# Sequence changes in a minibinder against a Streptacidiphilus OB-fold protein

The target was an OB-fold nucleic acid binding domain-containing protein from Streptacidiphilus.

Target sequence: MSGDLATETVADLVASGRIAGEAQISGTVTSIDARRNKAENEWAIVALDDGTGVIEVLAFPKNWTAIKPHLQVGKVATLTGRLNHNSRTGRLELYATGLVPTAP

Starting binder sequence: SERERRRLRRVLERLKRRLKRYIRKLRRGERVEVEEDEDAGYKNTDYQNARRYAREAVEKQSIDEFENVLYMVEYFLDQLDQ

Here is the predicted structure of the unmutated complex.
Amino acid sequence: MSGDLATETVADLVASGRIAGEAQISGTVTSIDARRNKAENEWAIVALDDGTGVIEVLAFPKNWTAIKPHLQVGKVATLTGRLNHNSRTGRLELYATGLVPTAP
Amino acid sequence: SERERRRLRRVLERLKRRLKRYIRKLRRGERVEVEEDEDAGYKNTDYQNARRYAREAVEKQSIDEFENVLYMVEYFLDQLDQ
Repeated sequence: MSGDLATETVADLVASGRIAGEAQISGTVTSIDARRNKAENEWAIVALDDGTGVIEVLAFPKNWTAIKPHLQVGKVATLTGRLNHNSRTGRLELYATGLVPTAP
Repeated sequence: SERERRRLRRVLERLKRRLKRYIRKLRRGERVEVEEDEDAGYKNTDYQNARRYAREAVEKQSIDEFENVLYMVEYFLDQLDQ
């Protein structure tokens, strides 16, 4: 039934200083960068822009398989996942674990 | 720095090998427990998050969760090569 995370904005997540834990973000998909790992499994980096900022969402293979059919550049998506503060770039990322259906 | 990059690489490689051991044990029907971690005090957010998620995977005894952490660690290693 319920148990969904509250949607947070990219700006609020950044300001919170959180570097781990679960989060839910809703925004426009601005790019999908599909890649393959060494085992030839497809995965992707998805850019989400929610009007307050842009966050990269990494969907590793099993999650990408589940999410891919529901994403389209230019459309709004609501994604859940685990936060990571990338030490190389200094940017917050979301490691996707699921997609929340969005009403048309 | 190059020294910091080399240390992070070594730390991530140790975690990767540990994750693979956990997966092999689980595939054999064995349970896994948290191993002693000589890197527990290493102050790097990528590593500490991967370590945290690996410990959660131990709690769940879940191959899928360990595989997700392994993907994460491999992604971090790829970034160090760029």

All structures, and the effect of every change, were predicted by computer rather than measured.

Trial 1. The change Q79→E, in the binder's third helix, left the ranking about the same. Q79 had formed a hydrogen bond with target N86 and, through its backbone, with target R88. The glutamate gave these up and instead lay against R88, forming a salt bridge. The new charge pair may simply have offset the lost bonds. The starting design remained the parent, the design on which the next change was made.

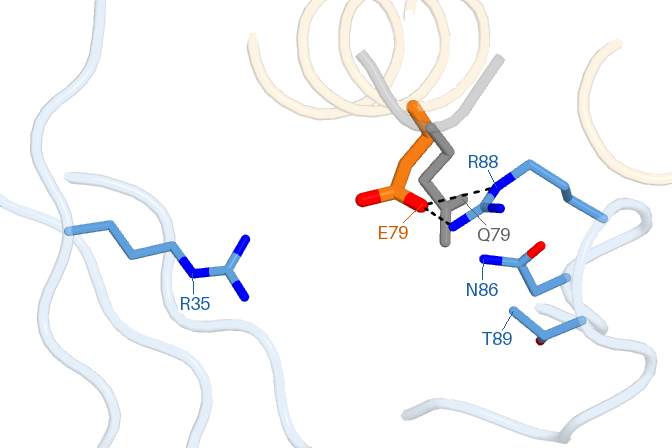
Q79→E beside target N86 and R88, with the old side chain in gray, the new one in orange and target residues in blue. Here and below, any dashes link polar atoms that lie close in one sampled model; a bond that most other predictions lack is treated as absent in the text.

Trial 2. Y71→F and Q79→Y, made together in the third helix, were predicted to weaken binding. In the parent, binder Y71 had rested against target F60 and P61, while Q79 had bonded to target N86 and R88. The variant could not be placed reliably on the target, so its contacts offered no explanation. One change removed a hydroxyl and the other added a bulky ring, but their effects could not be separated. Neither was kept.

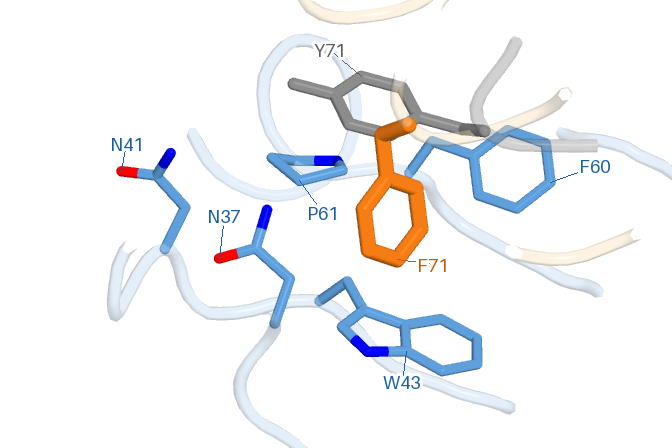
Y71→F, shown with target residues including W43, F60 and P61.

Trial 3. With N68→L, also in the third helix, the design ranked higher. The asparagine had only grazed target F60 and N63. The leucine grazed these too, along with target R82 and T97, while binder D64 stopped packing against target K62. Such light contacts did not clearly account for the gain, although a nonpolar side chain plausibly suited the neighborhood of the F60 ring better than an amide did. This design became the parent.

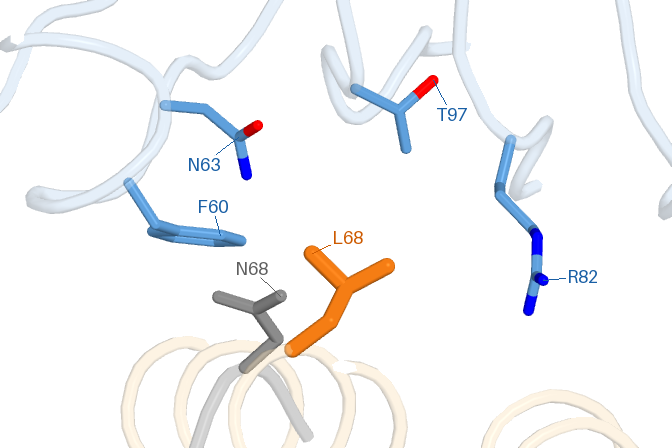
N68→L among target F60, N63, R82 and T97.

Trial 4. Y22→L, in the binder's first helix, made no appreciable difference to the ranking. Neither the tyrosine nor the leucine made lasting contact with the target. Exchanging one largely nonpolar side chain for another away from the interface apparently gave the target nothing to respond to, and Y22 was retained.

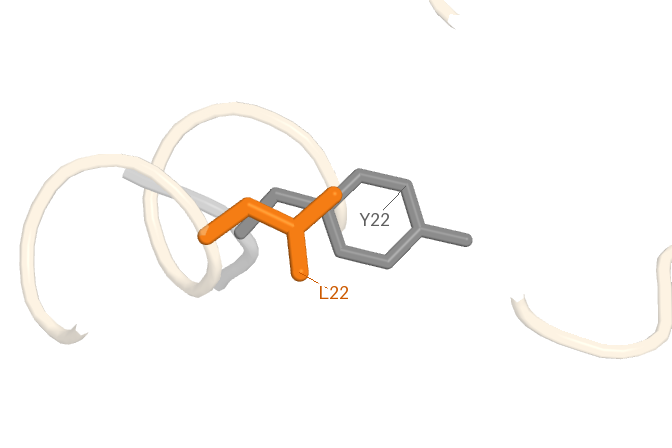
Y22→L, with no target residue near enough to be drawn.

Trial 5. After D46→E, in the second helix, the design ranked level with the parent. The aspartate had hydrogen-bonded to target N84 and S87. Glutamate, with the same charge and one more methylene group, bonded to both the side chain and the backbone of S87 but no longer to N84. The longer side chain seemed to redistribute the polar contacts without improving on them, and the parent stayed as it was.

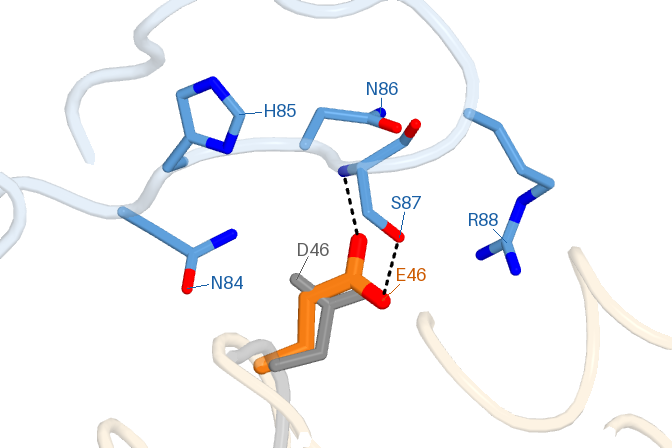
D46→E beside the target segment from N84 to R88.

Trial 6. The pair N44→D and I63→L was predicted to strengthen binding greatly. Binder position 44, in the loop before the second helix, went from having no stable target contact to brushing target S87. Position 63, in the third helix, stayed out of contact. Elsewhere, binder L68 now settled against target F60. These small differences did not explain so large a gain. An aspartate just ahead of a helix can stabilize its first turn, and leucine favors helices more than isoleucine does, so the binder may have held its shape better. Neither change could be credited alone, and both were carried forward.

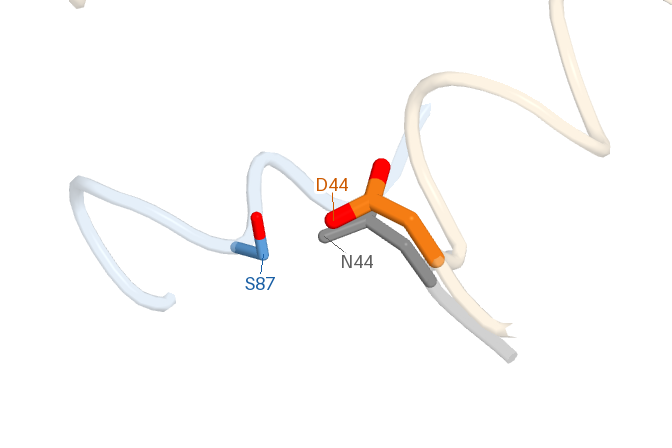
N44→D near target S87.

Trial 7. Q79→H ranked far lower than the new parent. The glutamine had hydrogen-bonded to target N86 and leaned on target R88. Histidine still lay against R88 and bonded to it through the backbone, but lost N86. Farther off, binder N49 lost its bond to the backbone of target L83, and binder L68 came away from target F60. Glutamate had given up the N86 bond without penalty in trial 1, so that loss alone was an unlikely cause. A rigid ring may have fitted poorly here and shifted the binder. Q79 was kept.

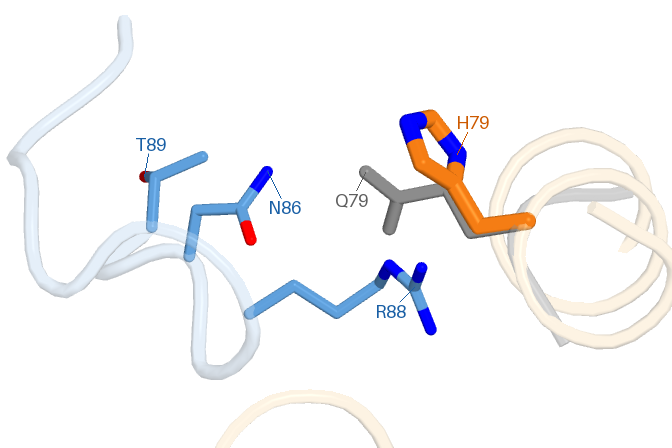
Q79→H with target N86, R88 and T89.

Trial 8. Y53→E, in the second helix, was predicted to weaken binding sharply. The tyrosine had fitted against target A20 and R82 and hydrogen-bonded to the backbone of target G21 and L83. Glutamate kept contact with R82 and formed a salt bridge with it, but reached none of the others. Binder N49 also lost its bond to the backbone of target I19, binder R52 left target A20, and binder E65 lost its own salt bridge with R82. The tyrosine's broad ring and long reach probably anchored this region in a way that a charge pair could not. The change was discarded.

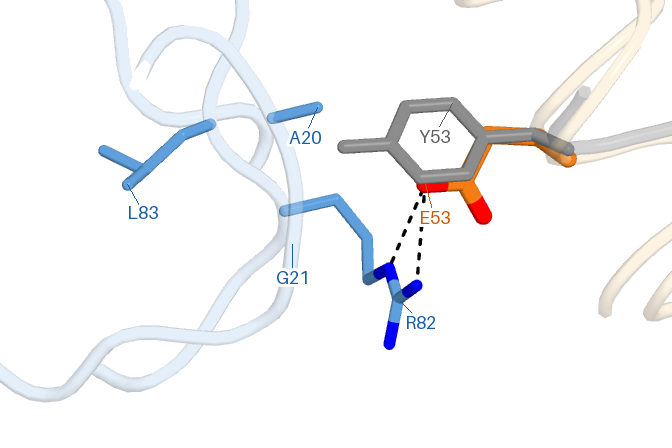
Y53→E among target A20, G21, R82 and L83.

Trial 9. D46→N lifted the design higher in the ranking. In this parent, the aspartate had bonded to target N84 and to the side chain and backbone of S87. Asparagine preserved those bonds, added one to target N86, and nestled against N86 and S87. Next door, binder D44 gained a hydrogen bond to S87 and binder T45 packed against target H85, although binder N49 lost its bond to the L83 backbone. An amide can donate as well as accept hydrogen bonds, which likely suited this polar stretch better than a carboxylate. The variant became the parent.

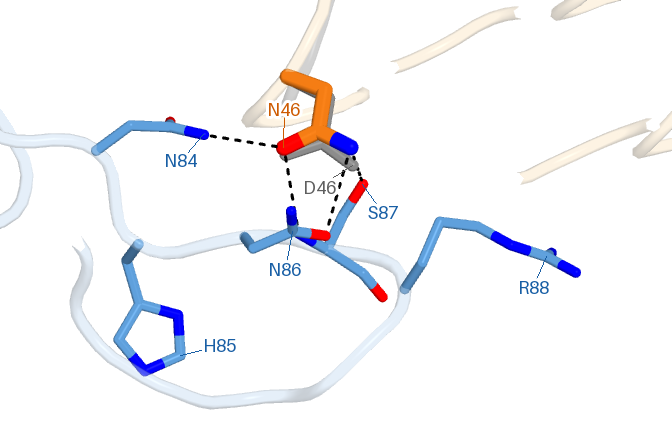
D46→N alongside target N84, H85, N86, S87 and R88.

Trial 10. Combining D44→E with N46→F sent the design much lower. At binder position 44, the hydrogen bond to target S87 faded to a glancing contact. At position 46, phenylalanine lay against target N84 but replaced none of the asparagine's bonds to N84, N86 and S87. Binder T45, N49 and R52 also lost contacts, with target H85, N84 and A20 respectively. The unraveling of this polar network was a likely cause, though the share of each change was unknown. Both were dropped.

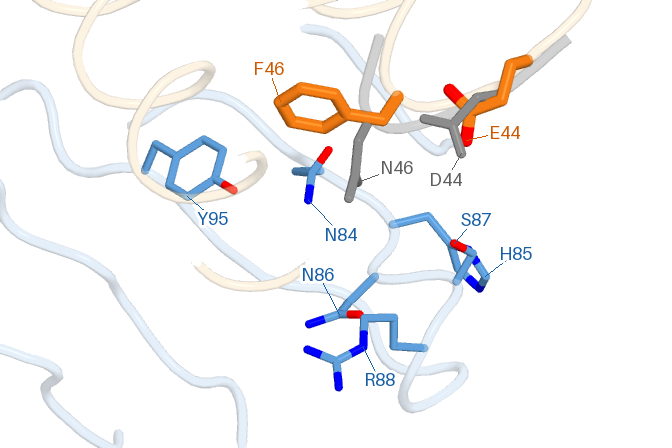
N46→F and D44→E near target N84 to R88 and Y95.

Trial 11. Predicted binding was essentially unchanged by E67→Y in the third helix. The glutamate had formed a salt bridge with target K62, whereas the tyrosine found no consistent partner. Binder M72 meanwhile gained contact with target F60. Either that contact compensated or the salt bridge had contributed little, as is common for charge pairs exposed to water. The parent kept E67.

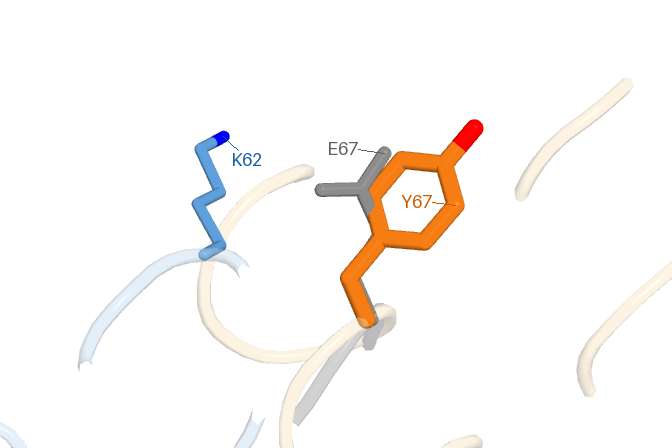
E67→Y near target K62.

Trial 12. For N46→A, the prediction was much weaker binding. Alanine's methyl group made no lasting target contact, so the bonds to target N84, N86 and S87 all disappeared. Binder D44 also let go of target S87, T45 of target H85, and Q79 of target R88. New packing between binder F76 and target N84 did not make up for this. As a single change, it suggested that a hydrogen-bonding side chain at position 46 also held neighboring contacts in place. N46 was retained.

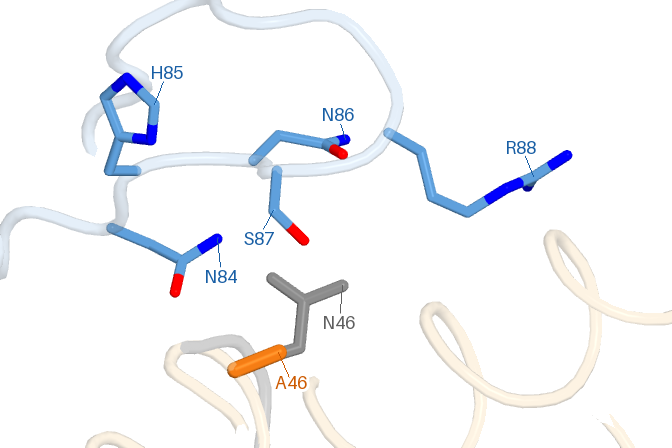
N46→A facing target N84, N86 and S87.

Trial 13. The design carrying Y71→L ranked about even with the parent. The binder's tyrosine had covered target F60 and P61, while the smaller leucine met only F60. Binder T45 traded its packing against target H85 for a hydrogen bond to that residue's backbone, and binder Q79 stopped resting on target R88. Neither the aromatic ring nor the P61 contact appeared essential, but the change brought no gain and was not kept.

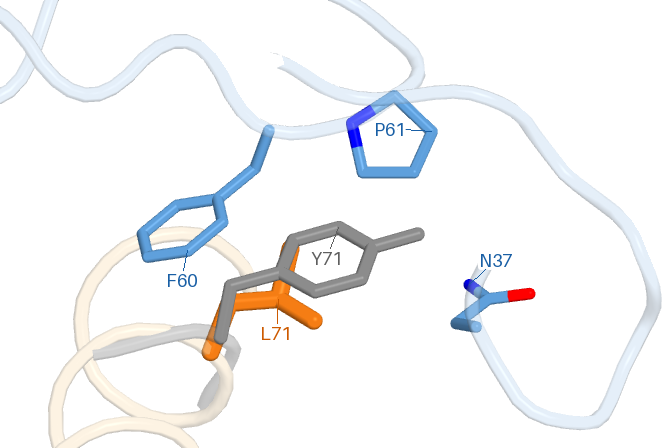
Y71→L with target N37, F60 and P61.

Trial 14. Y71→Q had no clear effect on the ranking. Like leucine, glutamine stayed against target F60 and lost P61. The same shifts appeared at binder T45 and Q79, and binder E67 lost its salt bridge with target K62. Since a polar side chain served about as well as a nonpolar one, position 71 seemed to be a tolerant site at the rim of the interface. The parent was unchanged.

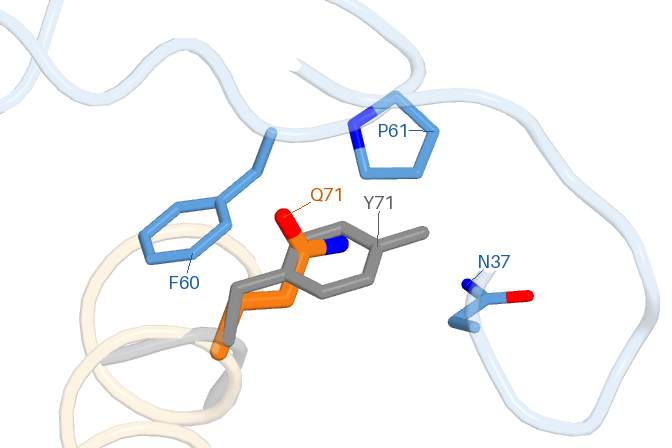
Y71→Q with target N37, F60 and P61.

Trial 15. Y75→Q, one turn farther along the third helix, ranked lower. The tyrosine had spanned a hydrophobic patch formed by target W43, L58 and F60. Glutamine reached only L58, and binder F76 lost its contact with target Y95 as well. A narrower, more polar side chain probably left too much of the patch uncovered. Thus the same substitution that was harmless at position 71 carried a cost here, and Y75 was kept.

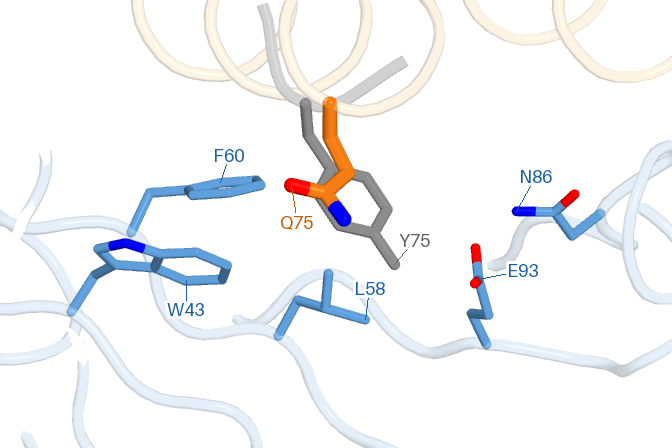
Y75→Q over target W43, L58 and F60.

Trial 16. L80→I, near the end of the third helix, left predicted binding much as it was. The binder's leucine had lain against target R88, which the isoleucine only skimmed. The two side chains are the same size but branch at different points, and the looser fit against a flexible arginine apparently mattered little. L80 stayed.

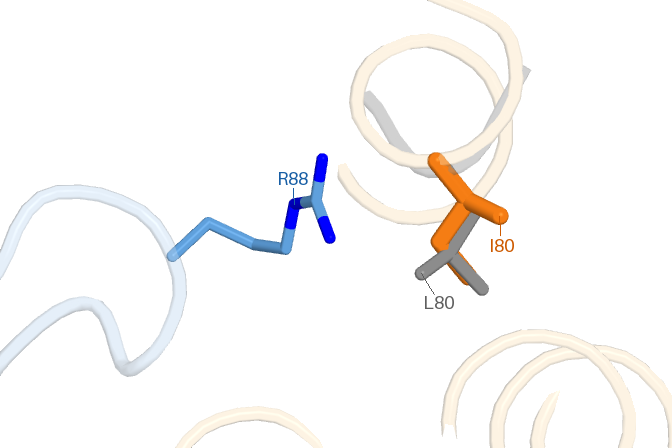
L80→I next to target R88.

The best design overall came from trial 9. It carried N44→D, D46→N, I63→L and N68→L, ranked far higher than the starting design, and had a confidently predicted interface.

Final binder sequence: SERERRRLRRVLERLKRRLKRYIRKLRRGERVEVEEDEDAGYKDTNYQNARRYAREAVEKQSLDEFELVLYMVEYFLDQLDQ

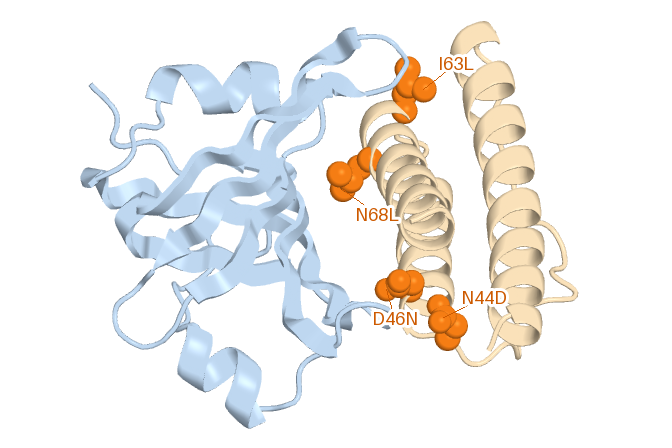
The whole final complex, with the target in pale blue, the binder in pale orange and the side chains that differ from the start as orange spheres.

Against this target, the predictions favored a binder that met the polar stretch from N84 to S87 with compact hydrogen-bonding side chains. Asparagine was the best residue tried at binder position 46, ahead of aspartate, which glutamate had roughly matched. Binder D44 and T45 supported it, although the benefit of D44 was seen only together with L63. Binder Y53 was another anchor, with its ring against target R82 and its hydrogen bonds reaching the target backbone at G21 and L83.

On the third helix, the predictions favored a large aromatic residue at binder position 75 over target W43, L58 and F60, and leucine at position 68 beside F60. Binder M72 and F76 covered target Y95 but were never varied. Position 79 accepted a flexible glutamine or glutamate near target R88, and positions 22, 67, 71 and 80 tolerated the single changes tried.

The predictions argued against stripping the polar group from position 46, replacing Y53 or Y75 with a smaller polar residue, and putting histidine, or possibly any ring, at position 79. New salt bridges to the target's arginines brought no predicted gain in binding, and were a poor trade for an anchoring tyrosine.